Researcher: The target is a PqqD family protein from an Ignavibacteria bacterium.

Target sequence: MIKSIFKKLSKQKTRIQNQVNLYDLIPQRNFEYEINKENLVNILVPKFSNKFLVQNLLPRLKAPYIKIKLDEIGSAVWLEIDGQKNVGEIARQLEERFGERIQPIEERLAKFFAQLNSNKFITFKKKE

Starting nanobody, numbered sequentially: QVQLQESGGGLVQAGGSLRLSCAASGNTSSIIAMGWYRQAPGKEREFVAGISISGITGYADSVKGRFTISRDNAKNTVYLQMNSLKPEDTAVYYCAVIGVVRGPGVYLRLYWGQGTQVTVSS

Co-folded model of the target and the binder:
């Protein structure tokens, strides 16, 4: 939810209050994914959140997921998220791979990670 | 930098409605989210509602169903429609905006408005 990013920023009690260096954050995926026929990532979001339906209807039904398709650059970003690298390390790898195609990388990654986090597709680890 | 101008506060009877507005100016292309906080006397400032540039919203539990956040991207303006107001909603309401700031790396920075008083009489 968008609420978590606001709360993280509002709680900063450093010399530069209300600011977080995005590049120091470590993203972690919250959902499974697949590679589709176009060699792009589909994020697999479960259709059911009800515990009873999940347990009793079993997702043997052919389509238990909503599939969220990422474009080429979004797919590359998603695939670099391993719960260990911070955003800065991911940015360096993507710059090396895409060069001018990903510029201006700082704004693009900030907006993309904010969108992923708002949709709960990722979380950021709290560790320093 | 981002500058924020709030409007729409005032005095209203319990059960009534108010609509707050916050216009952003300056480096508005850097904005990724806009929202509202409030602070009642003797209490900490608390999150009320937020909206991302893609339109994803979030609300505090105490205001869900009564408050609606929306935005006009062309005007870089966020609105808070407050319905079914209660005396407990009395607070200074602050516009809050998250922007991207470049430096060694990239930063997310929270900008604050000056606040607008909302008073709900019983």
């Amino acid at each position: 939810m968008i609420k978590s990013i606001f709360k993280k920023l509002s709680k900063q009690k450093t010399r530069i209050q209300n600011q977080v260096n995005l590049y120091d954050l470590i993203p972690q995926r919250n959902f499974e994914y697949e590679i589709n026929k176009e060699n792009l990532v589909n994020i697999l979001v479960p259709k059911f959140s009800n515990k009873f339906l999940v347990q009793n209807l079993l997702p043997r039904l052919k389509a238990p997921y909503i599939k969220i398709k990422l474009d080429e650059i979004g797919s590359a970003v998603w695939l670099e998220i391993d719960g260990q690298k911070n955003v800065g390390e991911i940015a360096r790898q993507l710059e090396e791979r895409f060069g001018e195609r990903i510029q201006p990388i700082e704004e693009r990654l900030a907006k993309f990670f904010a969108q992923l986090n708002s949709n709960k597709f990722i979380t950021f680890k709290k560790k320093e | 930098q981002v500058q924020l101008q709030e409007s729409g506060g005032g005095l209203v009877q319990a059960g009534g409605s108010l609509r707050l507005s916050c216009a952003a100016s300056g480096n508005t292309s850097s904005i990724i989210a806009m929202g509202w906080y409030r602070q009642a006397p003797g209490k900490e400032r608390e999150f009320v509602a937020g909206i991302s540039i893609s339109g994803i919203t979030g609300y505090a539990d105490s205001v869900k169903g009564r408050f609606t956040i929306s935005r006009d991207n062309a005007k870089n303006t966020v609105y808070l429609q407050m319905n079914s107001l209660k005396p407990e909603d009395t607070a200074v309401y602050y516009c809050a905006v998250i922007g991207v700031v470049r430096g060694p790396g990239v930063y997310l920075r929270l900008y604050w408005g000056q606040g607008t008083q909302v008073t709900v009489s019983s």

All structures and changes in binding here come from computer predictions of the interface, not from measurements.

Researcher: What does G105V do in the nanobody's CDR3?

Modeller: It is predicted to bind worse. Gly105 only grazes the target's Tyr23, and with valine the model finds no reliable binding arrangement. A side chain that branches so near the backbone may restrict the loop's shape. The starting sequence remains the current lead.

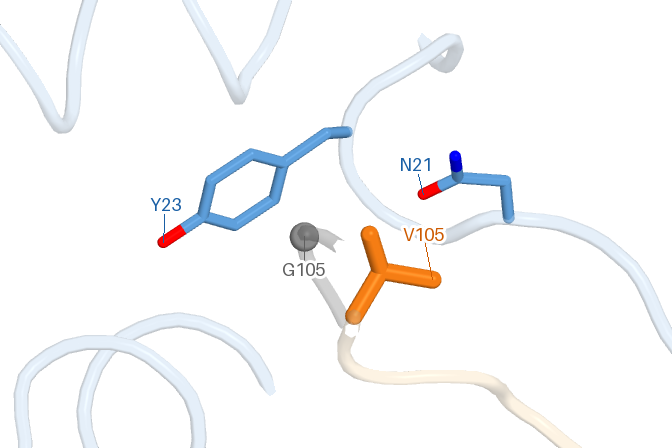
G105V beside target Asn21 and Tyr23, with the old side chain in gray, the new one in orange and target residues in blue. In every panel, a dashed line is a polar contact in that particular model; a bond that most other predictions lack is treated as absent in the text.

Researcher: How about Y59S in CDR2?

Modeller: Predicted affinity holds about level. Tyrosine and serine both just brush the target's Lys3, so the ring seems to contribute little. The binder's Ile32 picks up contact with target Ala114, but the swap is not kept.

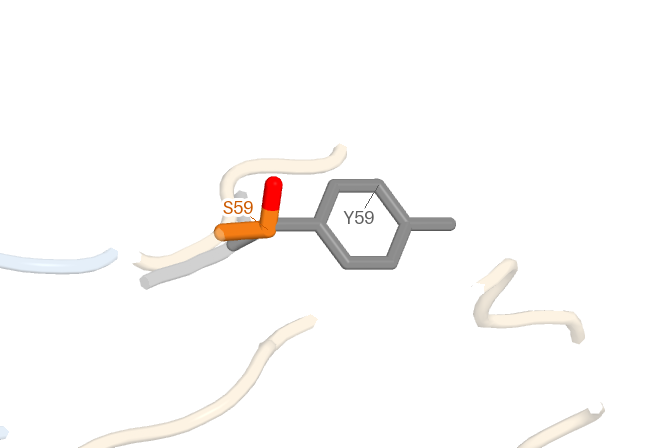
Y59S, with no target residue close enough to draw.

Researcher: And Y107L, in CDR3?

Modeller: Predicted affinity falls. Tyr107 lies across the target strand formed by Gln19, Val20 and Asn21, whereas the leucine design cannot be placed with confidence. A broad, flat ring probably covers that partly polar surface better than a shorter aliphatic side chain. Tyrosine stays.

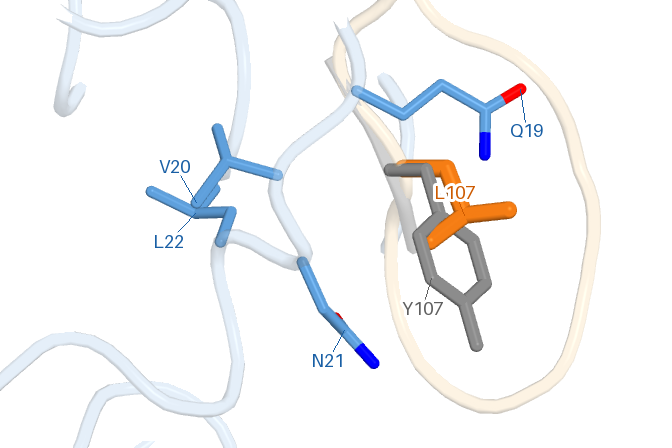
Y107L with target Gln19, Val20, Asn21 and Leu22.

Researcher: What comes of I51L in CDR2?

Modeller: Predicted binding is essentially unchanged. Either isomer makes only glancing contact with the target's Ile2, so moving the branch point has little to act on. The current lead stands.

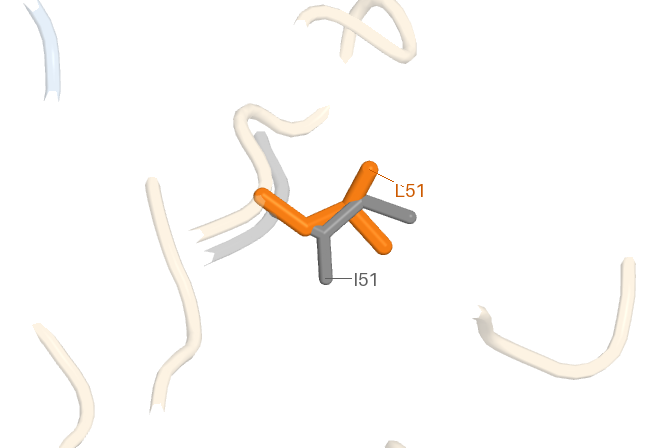
I51L, with no target residue near enough to show.

Researcher: What about L108Q in CDR3?

Modeller: That design is predicted to bind worse and is dropped. Leu108 rests against the target's Leu9 and makes a backbone-to-backbone hydrogen bond with its Val20. Glutamine leaves the complex without a dependable structure, plausibly because its polar amide is poorly suited to those greasy neighbours.

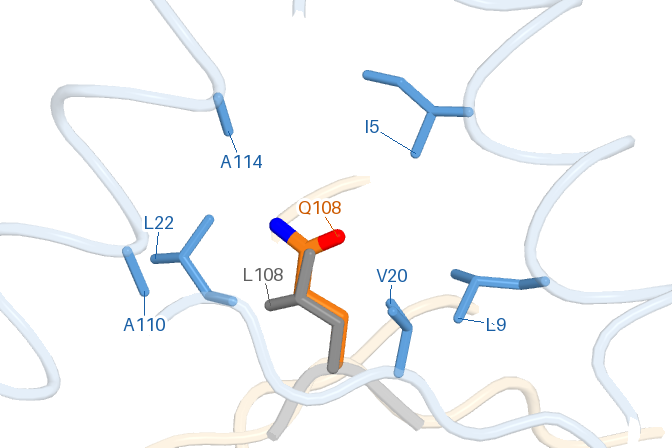
L108Q among target Ile5, Leu9, Val20, Leu22, Ala110 and Ala114.

Researcher: Suppose S54G in CDR2 is combined with L108T and L110F in CDR3.

Modeller: Predicted affinity drops, and the placement becomes uncertain. In the current lead, Ser54 hardly reaches target Gln115, but Leu108 meets Leu9, and Leu110 sits against the target's Phe6, Leu9, Ser10 and Asn18, pairing its backbone with Asn18. Disturbing the leucines seems the likelier cause, though the swaps cannot be separated. None is kept.

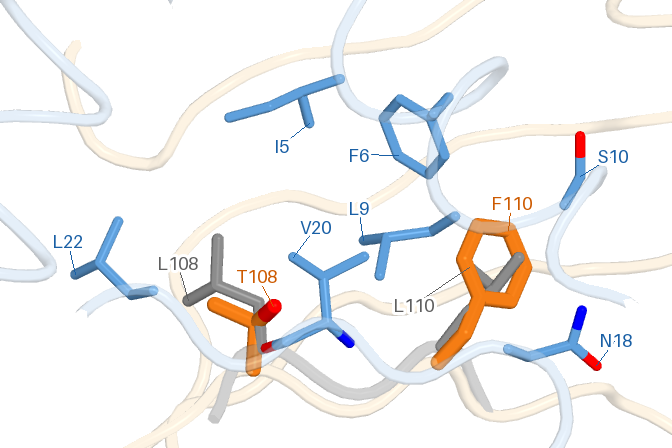
L110F and L108T laid onto the earlier design's pose, near target Phe6, Leu9, Ser10, Asn18 and Val20.

Researcher: How does L108Y fare?

Modeller: It is predicted to bind far better and becomes the current lead. Tyr108 keeps the Leu9 contact and the backbone bond to Val20, and now also nestles among the target's Ile5, Val20, Leu22, Ala110 and Ala114. It hydrogen-bonds to the backbone of both alanines too, which lie in a helix. The ring appears to fill a hydrophobic pocket that leucine leaves partly empty, while the hydroxyl finds polar partners. Meanwhile, the binder's Ile32 trades target Lys111 for Ala114.

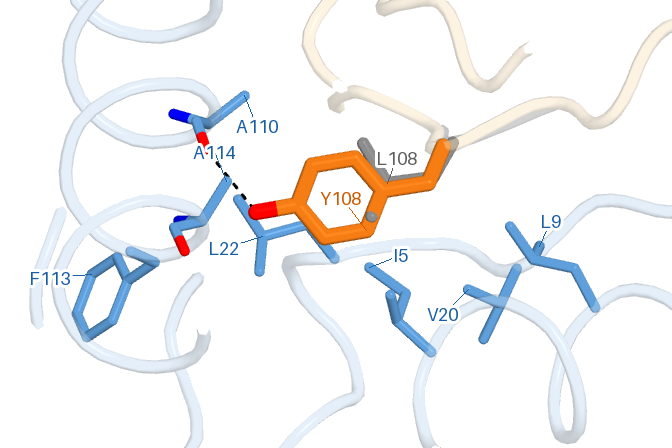
L108Y surrounded by target Ile5, Leu9, Val20, Leu22, Ala110, Phe113 and Ala114.

Researcher: What does A33L do in CDR1?

Modeller: There is no real change in predicted affinity. Leucine adds the target's Ile5 to alanine's contacts with Ile2 and Phe6, and the binder's Tyr108 exchanges Leu9 for Leu25. However, hydrogen bonds disappear between binder Ser29 and target Lys111, and between binder Trp112 and target Asn18. Gains and losses may cancel, and alanine stays.

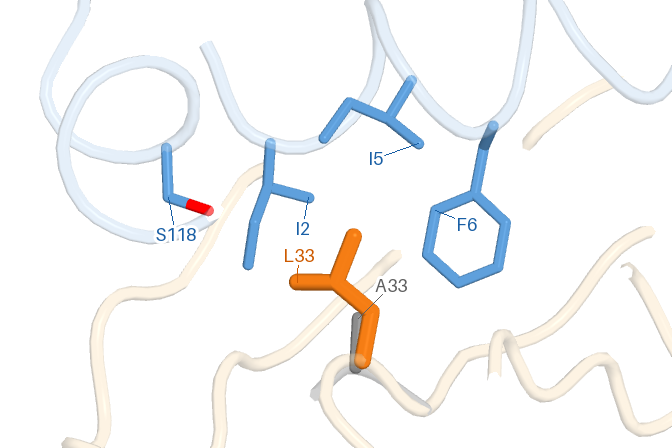
A33L near target Ile2, Ile5, Phe6 and Ser118.

Researcher: And I56Q in CDR2 together with R102E and R109S in CDR3?

Modeller: This design is predicted to bind worse, so it is set aside. Gln56 retains isoleucine's contacts with target Ser118 and Asn119 and adds a hydrogen bond to Asn119. Ser109 touches and hydrogen-bonds to target Gln19, as arginine does. Arg102, which forms salt bridges with target Glu106 and Glu107 in the starting design, only skims Glu106 in the current lead, and Glu102 brings a negative charge close to both. Repulsion is the natural suspect, although that swap is not isolated.

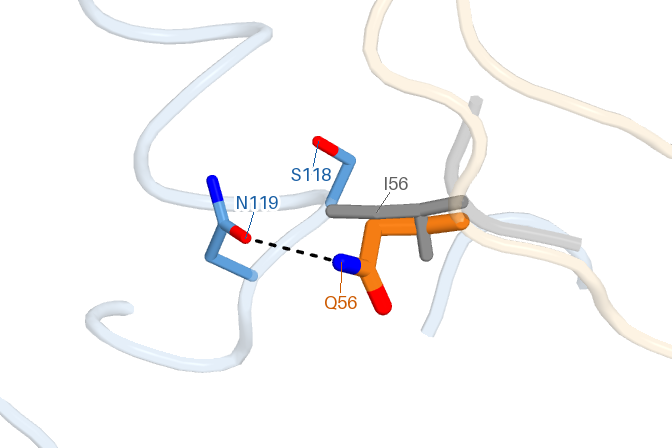
I56Q beside target Ser118 and Asn119.

Researcher: What happens with Y59I?

Modeller: Predicted affinity stays roughly where it is. In the current lead, Tyr59 has a backbone hydrogen bond to the target's Lys3, while isoleucine makes only faint contact there. As with serine, losing the ring seems to matter little. The swap is not carried forward.

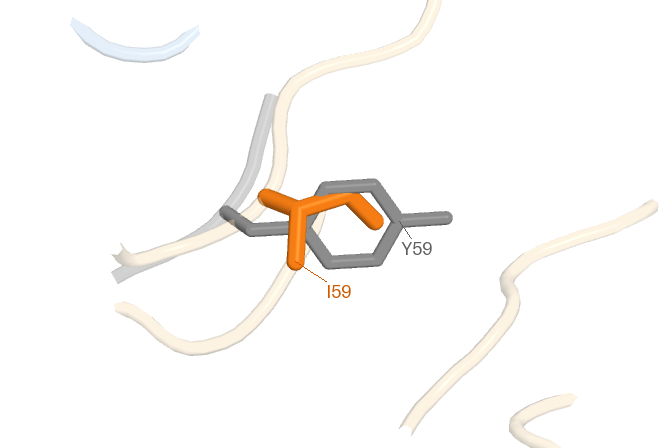
Y59I, with no target residue within drawing range.

Researcher: What if S29T in CDR1 comes with Y59N and G105L?

Modeller: Predicted affinity falls. Thr29 preserves serine's backbone hydrogen bond to target Lys111, and Asn59 loses the one to Lys3. Leu105 leans on target Asn21, where glycine only brushes Tyr23 and Glu106. These contacts do not explain the decline well, since Y59I gives up the same bond without a predicted cost. The current lead is retained.

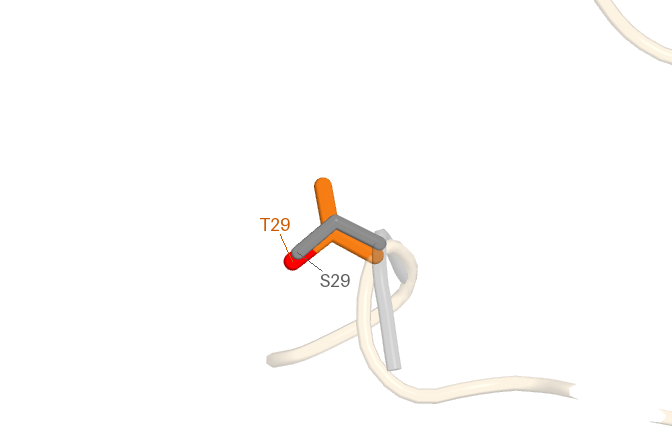
S29T, with no target residue close enough to appear.

Researcher: How about I32H in CDR1, T57V in CDR2 and R102N in CDR3?

Modeller: Together they are predicted to bind far worse, with no trustworthy structure for the complex. Beforehand, Ile32 sits against target Ala114, while Thr57 and Arg102 only approach the target's Ile2 and Glu106, respectively. Histidine may fit poorly against the helix, and asparagine removes a positive charge near an acidic patch, but neither can be singled out. All are discarded.

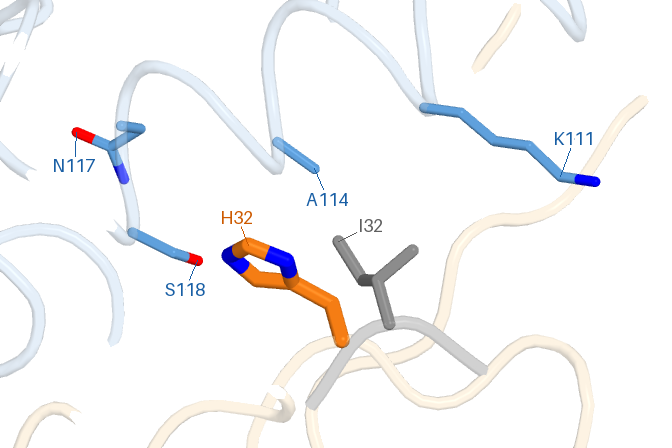
I32H near target Lys111, Ala114, Asn117 and Ser118.

Researcher: What does L110M do?

Modeller: It is predicted to bind about equally well. Methionine keeps the contacts with target Phe6, Leu9 and Ser10 and the backbone pairing with Asn18, though it no longer nestles against Asn18. A flexible hydrophobic side chain of similar size apparently serves here too. Leucine remains in the current lead.

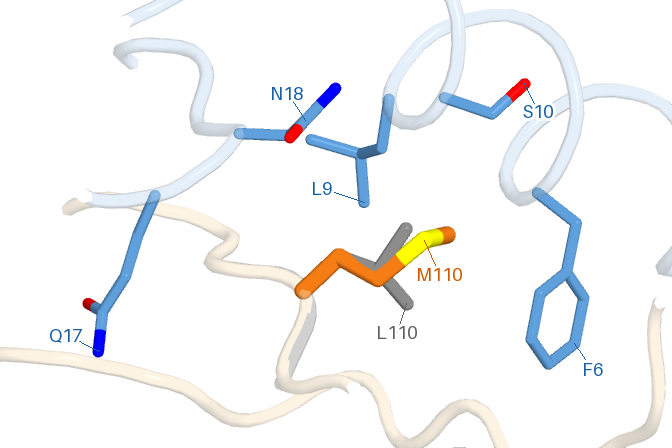
L110M with target Phe6, Leu9, Ser10, Gln17 and Asn18.

Researcher: And the combination of G50D in CDR2 with R102K and G105N?

Modeller: Predicted affinity rises, and this becomes the current lead. Lys102 forms a salt bridge with target Glu106, which arginine was only skimming. Asn105 settles against target Asn21, and Asp50 lightly touches the target's Met1 and Lys3 in place of glycine's faint contacts with Ile2 and Phe6.

The whole binder also shifts. Its Tyr108 gains target Leu25, while its Ala33 and framework Tyr37 let go of Phe6, costing Tyr37 a hydrogen bond. The salt bridge is a plausible contributor, but the credit belongs to the swaps as a group. Position 105 evidently need not be glycine.

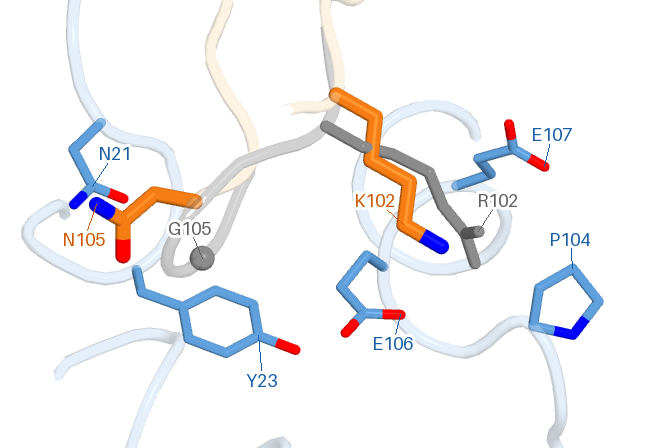
R102K and G105N near target Asn21, Tyr23, Pro104, Glu106 and Glu107.

Researcher: What about V106I in CDR3?

Modeller: The design is predicted to bind better and takes over as the current lead. Like valine, Ile106 pairs its backbone with target Leu22 and lies against Leu22, Tyr23 and Glu106, but it also reaches Glu107. The binder's Lys102 now rests along Glu106, and its Tyr108 gains target Phe124. The extra carbon probably makes the fit snugger while preserving valine's branching.

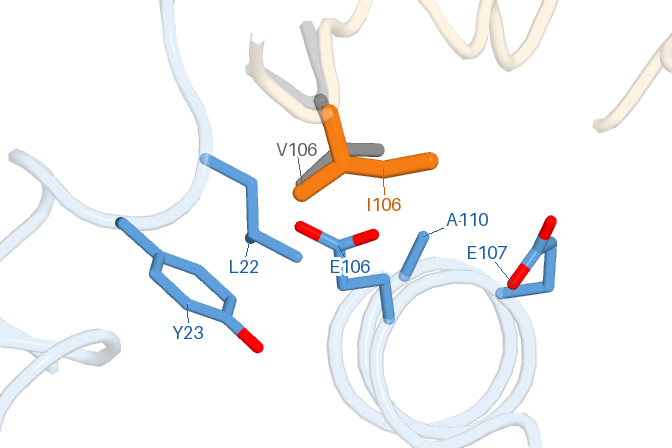
V106I among target Leu22, Tyr23, Glu106, Glu107 and Ala110.

Researcher: How do I56S, Y107K and Y108L fare together?

Modeller: Predicted affinity falls sharply, and the model cannot settle on a credible complex. The swaps replace the isoleucine on target Ser118 and Asn119, the ring lying over the Gln19 to Asn21 strand, and the ring in the pocket. Earlier single swaps favor tyrosine over leucine at both 107 and 108, so losing both rings probably matters. The current lead stays.

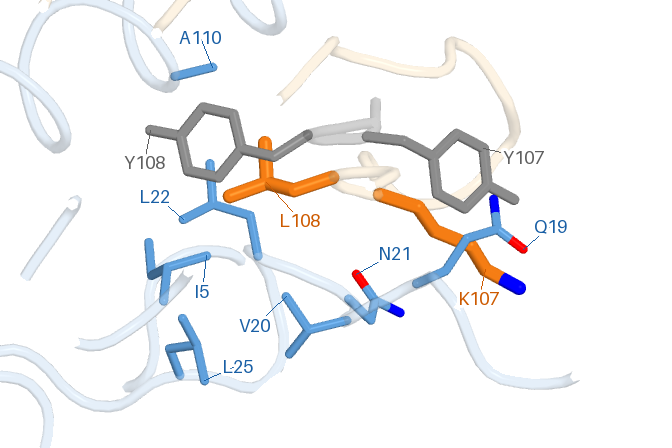
Y108L and Y107K with target Ile5, Gln19, Val20, Asn21, Leu22, Leu25 and Ala110.

Researcher: What does Y108F do on its own?

Modeller: It is predicted to bind worse, so tyrosine is kept. Phenylalanine still occupies the pocket and keeps the backbone bond with target Val20, but the hydrogen bonds to Ala110 and Ala114 vanish. It also loses side-chain contact with Val20 and Phe124 while gaining Phe6. Since only the hydroxyl is removed, that group appears to help anchor and orient the ring.

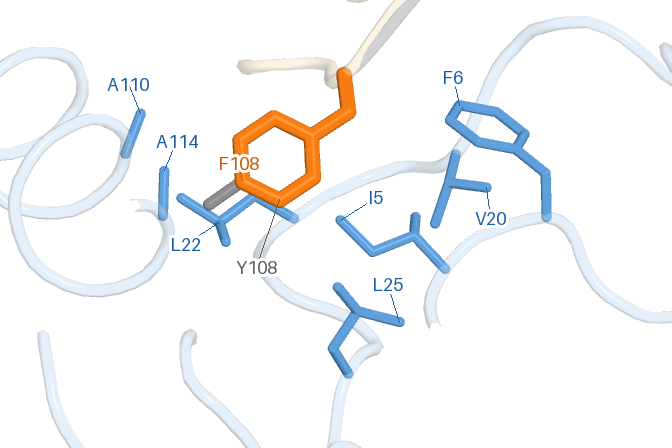
Y108F among target Ile5, Phe6, Val20, Leu22, Leu25, Ala110 and Ala114.

Researcher: And I56S with I106V and Y108L?

Modeller: Predicted affinity drops a long way, and the design is not kept. Ser56 leaves target Ser118 and scarcely meets Asn119, and Val106 no longer reaches Glu107. Leu108 keeps its backbone bond with Val20 but, of the pocket's lining, holds only Leu22. The binder's Lys102 switches its salt bridge from Glu106 to Glu107. This design undoes both single swaps that raised predicted affinity, so the emptied pocket is probably much of the cause, though not necessarily all.

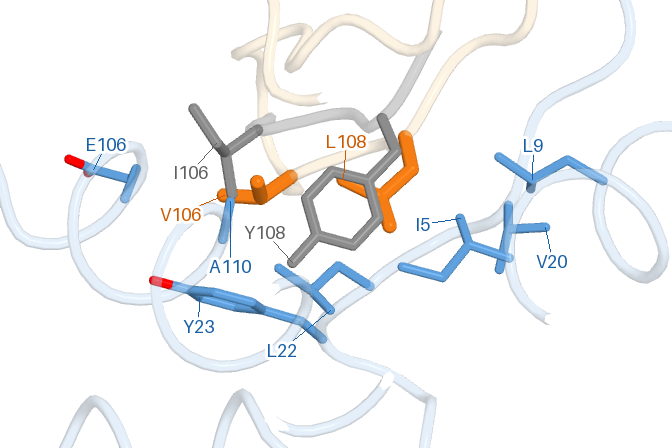
Y108L and I106V with target Ile5, Leu9, Val20, Leu22, Tyr23, Glu106 and Ala110.

Researcher: Which design comes out best overall?

Modeller: The one carrying G50D, R102K, G105N, V106I and L108Y. It is predicted to bind far better than the start, with a confidently modelled interface in which Asp50 also hydrogen-bonds to the backbone of target Met1 and Ile2.

Its sequence: QVQLQESGGGLVQAGGSLRLSCAASGNTSSIIAMGWYRQAPGKEREFVADISISGITGYADSVKGRFTISRDNAKNTVYLQMNSLKPEDTAVYYCAVIGVVKGPNIYYRLYWGQGTQVTVSS

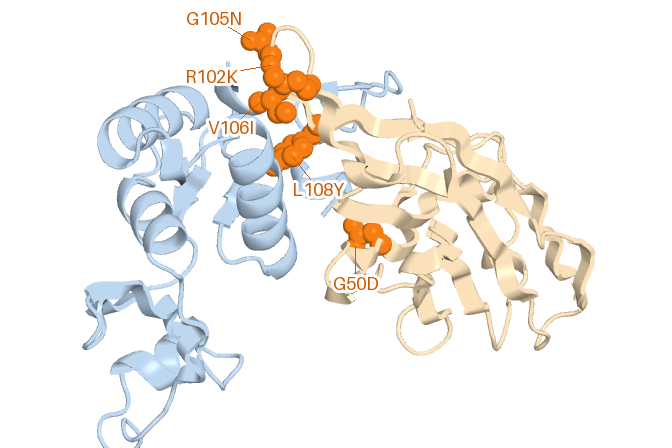
The whole final complex, with the target pale blue, the binder pale orange and side chains that differ from the start as orange spheres.

Researcher: So what does this target want from a binder?

Modeller: The predictions favor a CDR3 whose residues 106, 108 and 110 pair their backbones with the target's Leu22, Val20 and Asn18. Above all, they favor tyrosine at 108, with its ring in the hydrophobic pocket and its hydroxyl bonded to the helix backbone at Ala110 and Ala114. Around it, they prefer isoleucine at 106, tyrosine over leucine at 107, and leucine or methionine at 110. Less firmly, because the evidence comes from combined swaps, they support lysine at 102 facing target Glu106, aspartate at 50, asparagine at 105, and keeping isoleucine at 32 and 56.

They disfavor a smaller side chain at 108, whether polar or not, as well as valine at 105 and probably a negative charge at 102. The single swaps at binder positions 33, 51 and 59 make little predicted difference.